User: The target is 17384_t:CDS:1 from Funneliformis, possibly a single domain of it: MSIFDLKDDNLIKEFMQGEGRTLRKPYVELSHRIPKFSSKQICHRWNINLTLAVITNGPFTQEEKDFIYQWVNKNTKASDKIKWSHCQTAMEKKFNKFRAINRIQGMLAHSS

The starting nanobody, numbered sequentially, is: QVQLQESGGGLVQPGGSLRLSCAASGRTISDLDASWFRQAPGKEREFVATATGGGGDTFYADSVQGRFTVSRDNAKNTVYLQMNSLKPEDTAVYYCAIIDRRGSSGLTAYWGQGTQVTVSS

A model of the two together, with the target as the first chain:
Amino acid sequence: MSIFDLKDDNLIKEFMQGEGRTLRKPYVELSHRIPKFSSKQICHRWNINLTLAVITNGPFTQEEKDFIYQWVNKNTKASDKIKWSHCQTAMEKKFNKFRAINRIQGMLAHSS
Amino acid sequence: QVQLQESGGGLVQPGGSLRLSCAASGRTISDLDASWFRQAPGKEREFVATATGGGGDTFYADSVQGRFTVSRDNAKNTVYLQMNSLKPEDTAVYYCAIIDRRGSSGLTAYWGQGTQVTVSS
């Protein structure tokens, strides 16, 4: 019984963002490259587990960064925990983009 | 630029049915992957179903397989999610996403605003 590991997932993600973009049957080609999985297993893994992470993985625009800082400053008192789900919702309404909470948190943590 | 408008949500009893619609404007979506996601309060957004562009293949999360059906009407530039045999655990905001695999920055997704589905007696 085979389980998808980080190497498998990264290969699938890289393929789907590169070579697989123009293929009619990308999952069949992937099954040849990681033969421990069928094309059906790879398709399920991609659609269920990997697609959402990939489609939210692009860099934040400067407008998005500015919005997060302003939102946090306006909506978080000094002693309170940041209500990240509310920030996420506000961003989605403003930009029509979904960003995972951990991506938003990571952007703020890495910004000086 | 793609604009998406979901509709069709509401309150239903367990065992009931709803049909969600996602109407797209600004761009033809027939060759783009069309997916449904859902998010319950306090939980992460999760995959529900997809209809691939151009090929007509469909895929479903295990939790909805056999109960939900995704389909397209390309003439109306619209994607549907037929939800049958609804359960309380299906309660969530449902989001339509149009996914372009050929975007300049890799995969690009366009999201709708969401429509609430509530399954309760």
């Amino acid at each position: 019984m085979s389980i998808f590991d980080l190497k498998d997932d990264n290969l699938i993600k890289e393929f789907m963002q590169g070579e697989g973009r123009t293929l009619r049957k990308p999952y069949v080609e992937l099954s040849h490259r990681i033969p421990k999985f069928s094309s059906k297993q790879i398709c399920h893994r991609w659609n269920i587990n990997l697609t959402l992470a990939v489609i939210t993985n692009g860099p934040f625009t400067q407008e998005e960064k500015d919005f997060i800082y302003q939102w946090v400053n306006k909506n978080t008192k000094a002693s309170d925990k940041i209500k990240w789900s509310h920030c996420q919702t506000a961003m989605e309404k403003k930009f029509n983009k979904f960003r995972a909470i951990n991506r938003i948190q990571g952007m703020l943590a890495h910004s000086s | 630029q793609v604009q998406l408008q979901e509709s069709g949500g509401g309150l239903v009893q367990p065992g009931g049915s709803l049909r969600l619609s996602c109407a797209a404007s600004g761009r033809t979506i027939s060759d783009l992957d069309a997916s449904w996601f859902r998010q319950a309060p306090g939980k992460e957004r999760e995959f529900v179903a997809t209809a691939t562009g151009g090929g007509g293949d469909t895929f479903y999360a295990d939790s909805v397989q056999g109960r939900f059906t995704v389909s397209r009407d390309n003439a109306k530039n619209t994607v549907y999610l037929q939800m049958n045999s609804l359960k309380p655990e299906d309660t969530a905001v449902y989001y339509c996403a149009i996914i372009d695999r050929r975007g300049s920055s890799g995969l690009t997704a366009y999201w709708g605003q969401g429509t609430q589905v509530t399954v309760s007696s």

Model: All structures and binding effects here are computed estimates that only experiments could confirm.

User: Is swapping the binder's Phe59 to Met, in CDR2, favourable or unfavourable for binding?

Model: Favourable, by prediction. Phe59 packs against the target's Cys43 and Asn47. Met keeps both and adds His44, perhaps because a flexible chain follows this helix better than a rigid ring. Elsewhere, binder Gln39 gains a hydrogen bond to target Gln88, while binder Trp111 leaves target Lys97. This candidate becomes the incumbent.

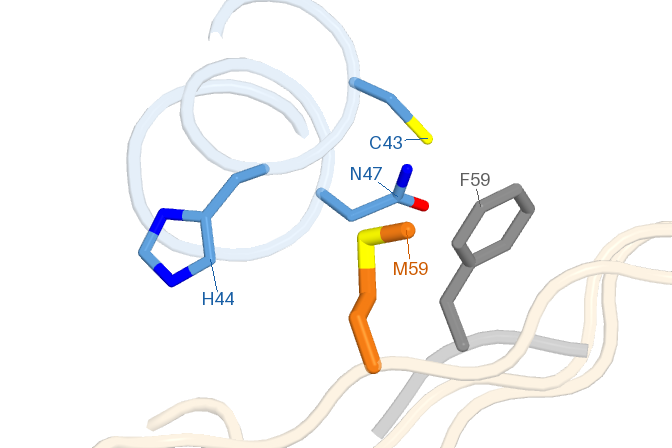
Phe59 to Met, with the old side chain gray, the new one orange, and target Cys43, His44 and Asn47 blue. Each close-up shows one of several predicted models, with close polar atoms joined by dashes; some don't hold up in repeat predictions, and the text doesn't count them.

User: Do Asp33 to Tyr in CDR1 and Arg102 to Val in CDR3 together weaken the interaction?

Model: Yes, the predicted interaction weakens. Before and after, position 33 only grazes target Tyr27 and position 102 only grazes target Arg21. The contacts explain little, and neither swap can be blamed individually.

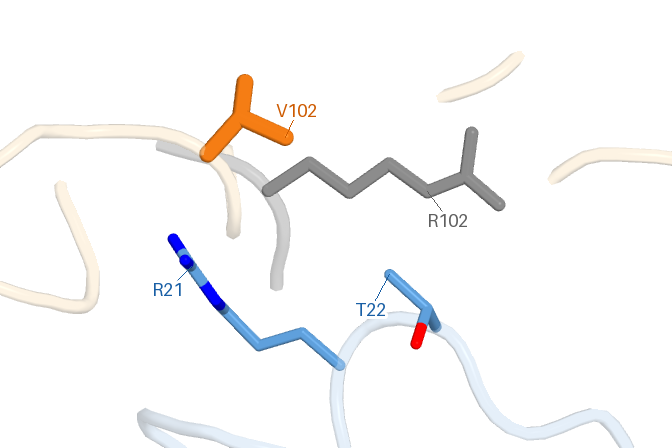
Arg102 to Val beside target Arg21 and Thr22.

User: True or false: with Ile99 to Thr in CDR3, the candidate binds less tightly than the incumbent.

Model: True, it is predicted to bind far less tightly. Either residue just brushes target Thr51, and binder Arg101 even gains packing on target Arg21, so contacts don't account for the drop. The larger, nonpolar Ile may support the loop's shape.

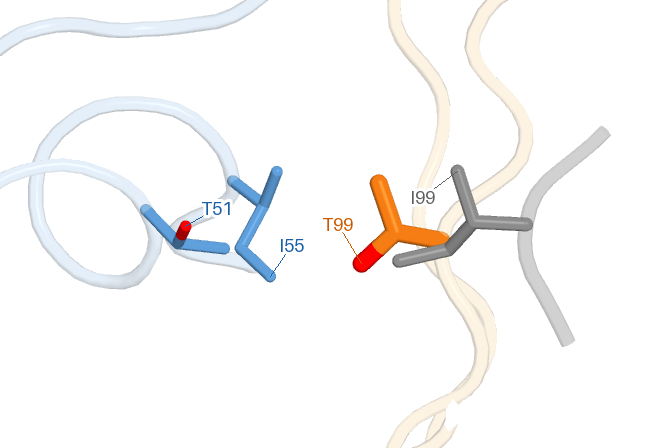
Ile99 to Thr near target Thr51 and Ile55.

User: Is a candidate with Arg102 to Gly and Gly103 to Asp worth synthesizing for tighter binding?

Model: No, it is expected to bind worse. Position 102 still skims target Arg21, and Asp103 keeps glycine's backbone hydrogen bond to it. Binder Arg101 gains packing on Arg21 but loses its bond to the backbone of target Leu23. Moving a glycine may disturb this loop.

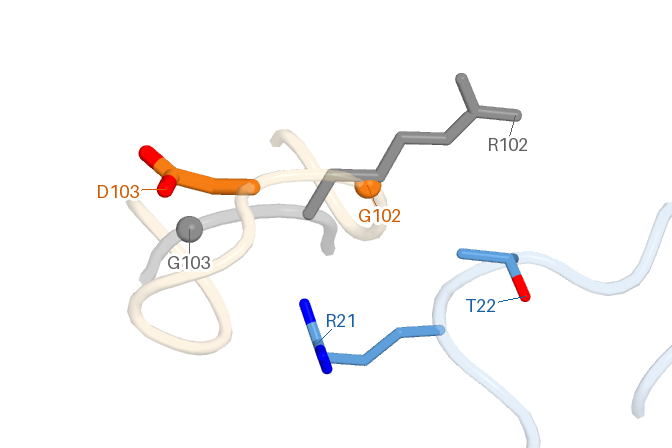
Arg102 to Gly and Gly103 to Asp beside target Arg21 and Thr22.

User: Does Leu107 to Phe, in CDR3, help or hurt?

Model: It hurts predicted binding. Leu rests against the target's Trp46 and Ile55, while Phe also reaches Met16, Arg21 and Val54. Touching more need not mean fitting better, and the ring may suit this largely hydrophobic patch less well.

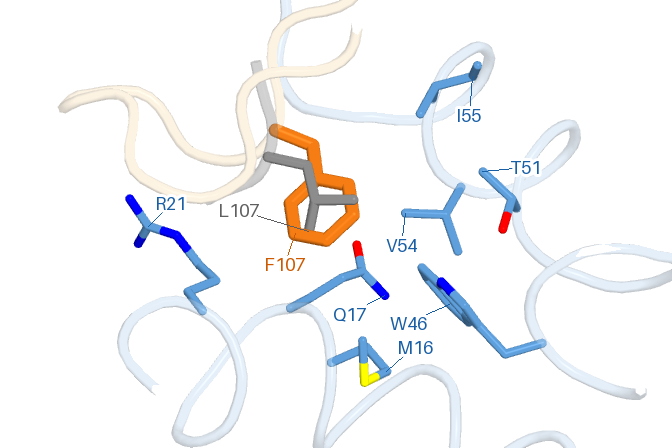
Leu107 to Phe among target Met16, Arg21, Trp46, Val54 and Ile55.

User: Do Leu107 to Trp and Ala109 to Tyr, both in CDR3, loosen the complex?

Model: Yes, drastically, according to the prediction. In the incumbent, both positions lie against target Ile55, and Leu107 also meets Trp46. The candidate cannot be placed reliably, so its contacts are unknown. Two bulky rings may simply overcrowd the site.

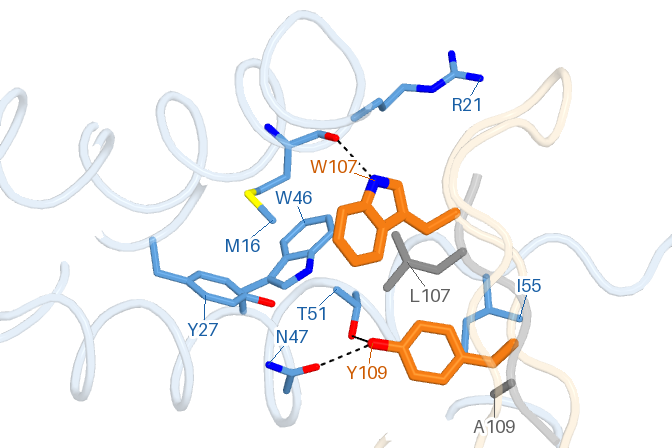
Leu107 to Trp and Ala109 to Tyr near target Trp46, Thr51 and Ile55.

User: True or false: pairing Gly106 to Ala with Leu107 to Phe gives looser binding than the incumbent's.

Model: True, as modelled. Gly106 has no consistent target contact, and Ala only brushes Gln17 and Arg21. Phe107 adds the target's Met16, Gln17 and Val54 to leucine's partners. The neighbouring methyl group does not rescue the ring.

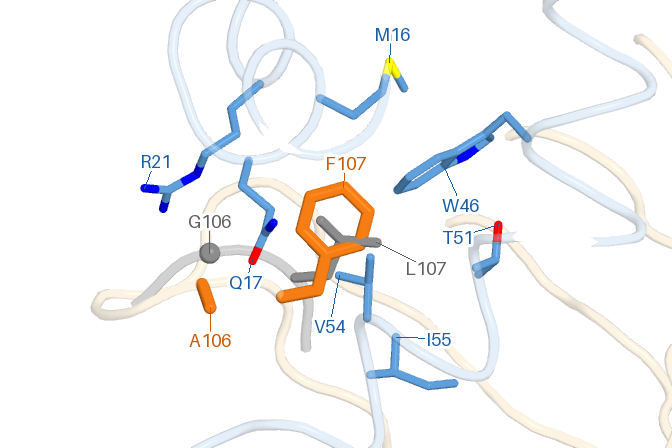
Gly106 to Ala and Leu107 to Phe near target Met16, Gln17, Arg21 and Trp46.

User: Would Arg101 to Val, in CDR3, be worth making?

Model: No, its computed binding is worse. Arg101 hydrogen-bonds to the backbone of target Gly20 and Leu23 and lies against Pro26. Val, short and without side-chain donors, loses all this and only grazes Arg21, which probably explains the decline.

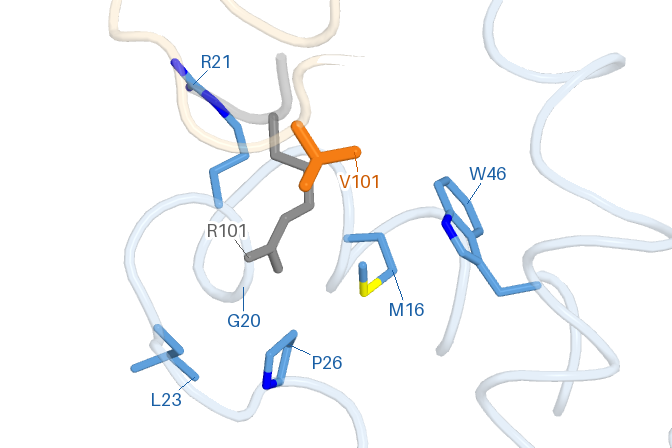
Arg101 to Val near target Gly20, Arg21, Leu23 and Pro26.

User: Are Asp33 to Asn in CDR1 and Ser104 to Arg in CDR3 favourable together?

Model: Yes, the prediction is favourable. Where Asp33 merely brushes target Tyr27, the neutral amide of Asn hydrogen-bonds to target Asn47. Arg104, like Ser, hardly meets target Arg21. Meanwhile, binder Arg101 and Arg102 gain bonds to Arg21's backbone, and binder Ile99 settles against target Thr51. The credit cannot be divided, and both swaps join the incumbent.

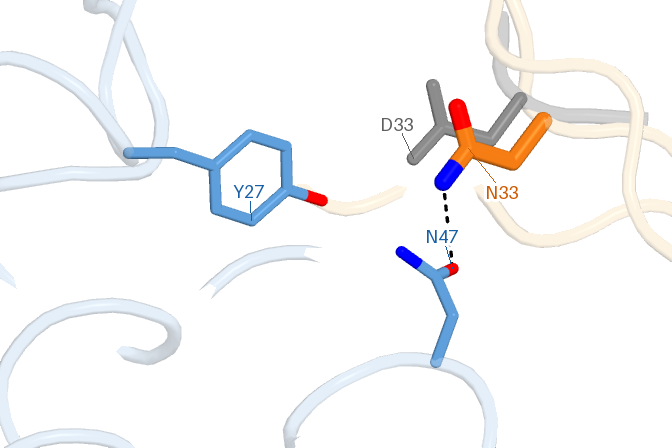
Asp33 to Asn beside target Tyr27 and Asn47.

User: Does Thr50 to Val, in CDR2, weaken the interaction?

Model: No, the modelled interaction is essentially unaffected. Thr lightly touches target Asn47, and the similarly shaped Val sits more snugly against it, so the hydroxyl seems dispensable. The incumbent keeps Thr.

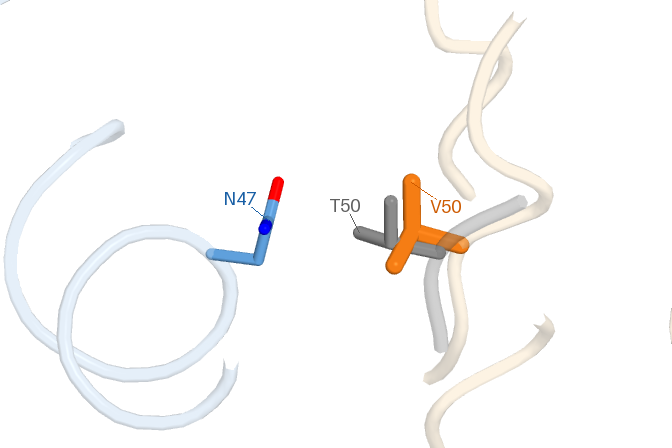
Thr50 to Val beside target Asn47.

User: True or false: Arg102 to Tyr binds less tightly than the incumbent.

Model: True, in the prediction. Arg102 now bonds to the backbone of target Arg21 and packs along Arg21 and Thr22, whereas Tyr only skims them. Binder Trp111 gains contact with target Ile55, but binder Glu44 loses its hold on target Ala100 and Asn102. Arginine's reach and hydrogen-bond donors probably matter here.

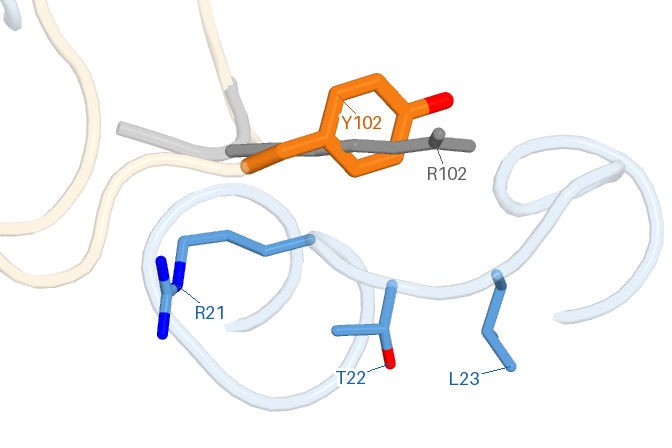
Arg102 to Tyr beside target Arg21, Thr22 and Leu23.

User: Is Ile99 to Asp worth synthesizing?

Model: No, it is expected to bind far worse. Ile99 packs against target Thr51, while the Asp candidate has no dependable modelled position. Together with the Thr result, this suggests that the site needs nonpolar bulk, and burying a charge could add to the cost.

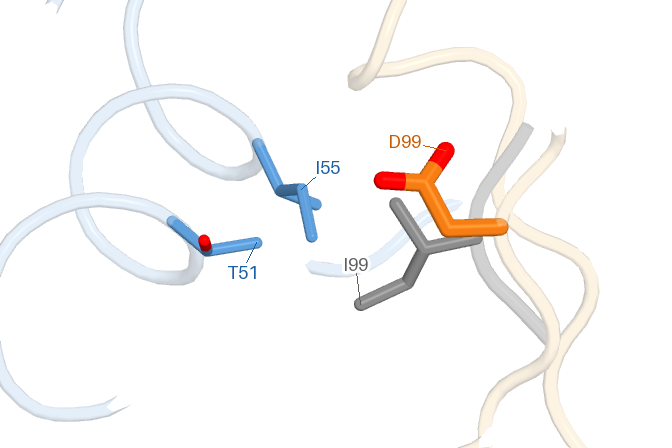
Ile99 to Asp, laid onto the incumbent's pose, near target Thr51 and Ile55.

User: Are Ser105 to Asp and Gly106 to Ala, in CDR3, favourable or unfavourable?

Model: Neither; the pair looks neutral in the prediction. Ser105 has no stable contact, but Asp bonds to target Arg21 through its own backbone. Position 106 goes from grazing Arg21 to resting on target Gln17. Binder Arg102 loses its packing on Arg21, perhaps cancelling these gains. The incumbent stays.

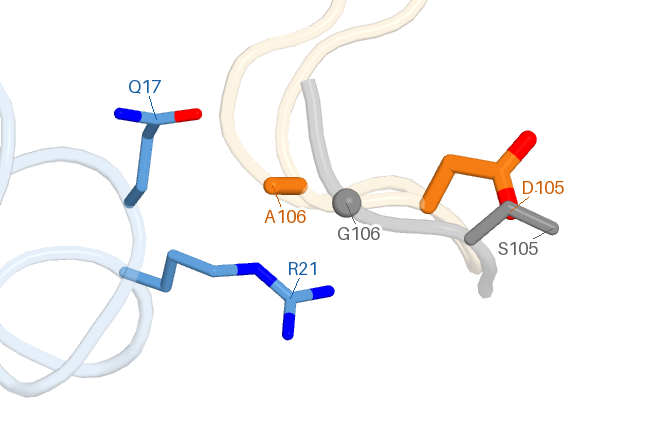
Ser105 to Asp and Gly106 to Ala near target Gln17 and Arg21.

User: Do Met59 to Thr and Arg101 to Tyr weaken the interaction?

Model: Yes, the computed interaction is weaker. Thr59 keeps target His44 but gives up Cys43 and Asn47. Tyr101 lies against target Trp46, abandoning Pro26 and the backbone bonds to Gly20, Arg21 and Leu23. Binder Tyr60 gains a backbone bond to His44, apparently too little to compensate. Either swap could be responsible.

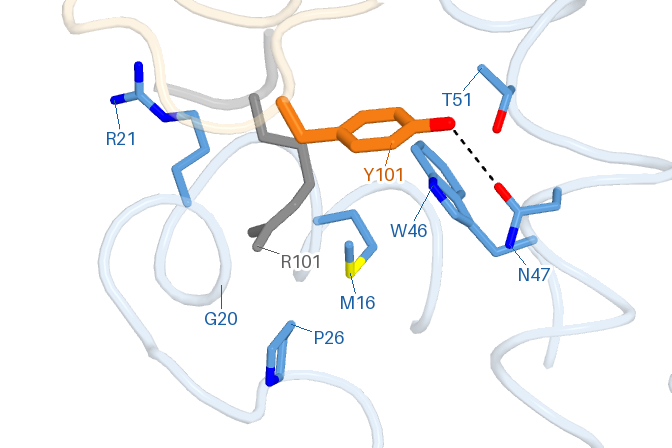
Arg101 to Tyr near target Gly20, Arg21, Pro26 and Trp46.

User: True or false: Arg102 to Val with Leu107 to Val binds less tightly than the incumbent.

Model: True, by these estimates. Val107 keeps leucine's current target partners, Trp46 and Val54. Val102 still touches target Arg21 but loses the backbone bond and Thr22. That loss is a plausible cause, though the shorter side chain at 107 may contribute.

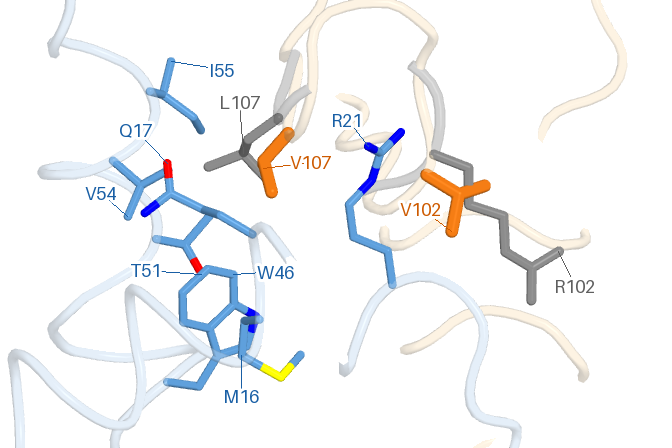
Arg102 to Val and Leu107 to Val near target Arg21, Trp46 and Val54.

User: For tighter binding, is Met59 to Ser worth making?

Model: No, predicted binding is worse. Ser hydrogen-bonds to target Asn47 but cannot reach Cys43 or His44. Binder Thr50 moves against Asn47, while binder Arg102 loses packing on target Arg21. Covering the helix seems to matter more than the new bond.

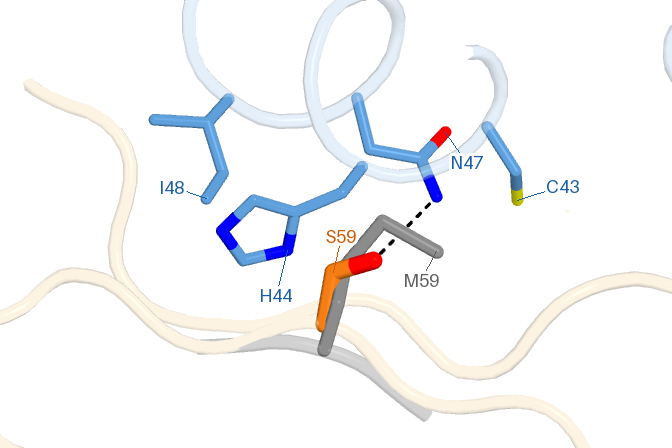
Met59 to Ser beside target Cys43, His44, Asn47 and Ile48.

User: Which design is best overall, and what does this target want?

Model: The best carries Asp33 to Asn, Phe59 to Met and Ser104 to Arg. It is predicted to bind far better than the start, with moderate confidence in its interface.

Its sequence is: QVQLQESGGGLVQPGGSLRLSCAASGRTISDLNASWFRQAPGKEREFVATATGGGGDTMYADSVQGRFTVSRDNAKNTVYLQMNSLKPEDTAVYYCAIIDRRGRSGLTAYWGQGTQVTVSS

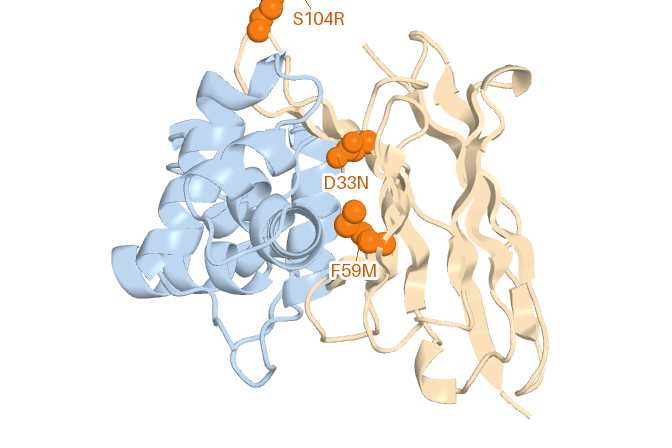
The final complex, target pale blue and binder pale orange, with changed side chains as orange spheres.

The predictions favor arginines at binder positions 101 and 102, bonding to the target's backbone between Gly20 and Leu23. They favor nonpolar side chains on the target's helices: flexible Met59 across Cys43, His44 and Asn47, Ile99 on Thr51, and Leu107 on Trp46 and Val54. Asn33, bonded to target Asn47, is favored together with Arg104.

The framework also contributes, though no swap tests it. Binder Phe37, Phe47 and Trp111 cover target Ile48, Leu52 and Phe98, and binder Arg45 forms a salt bridge with target Glu92.

The predictions argue against small polar or charged residues at 99, aromatic rings at 107, a short side chain at 59, and replacing Arg101 or Arg102, even when the swap brings new contacts.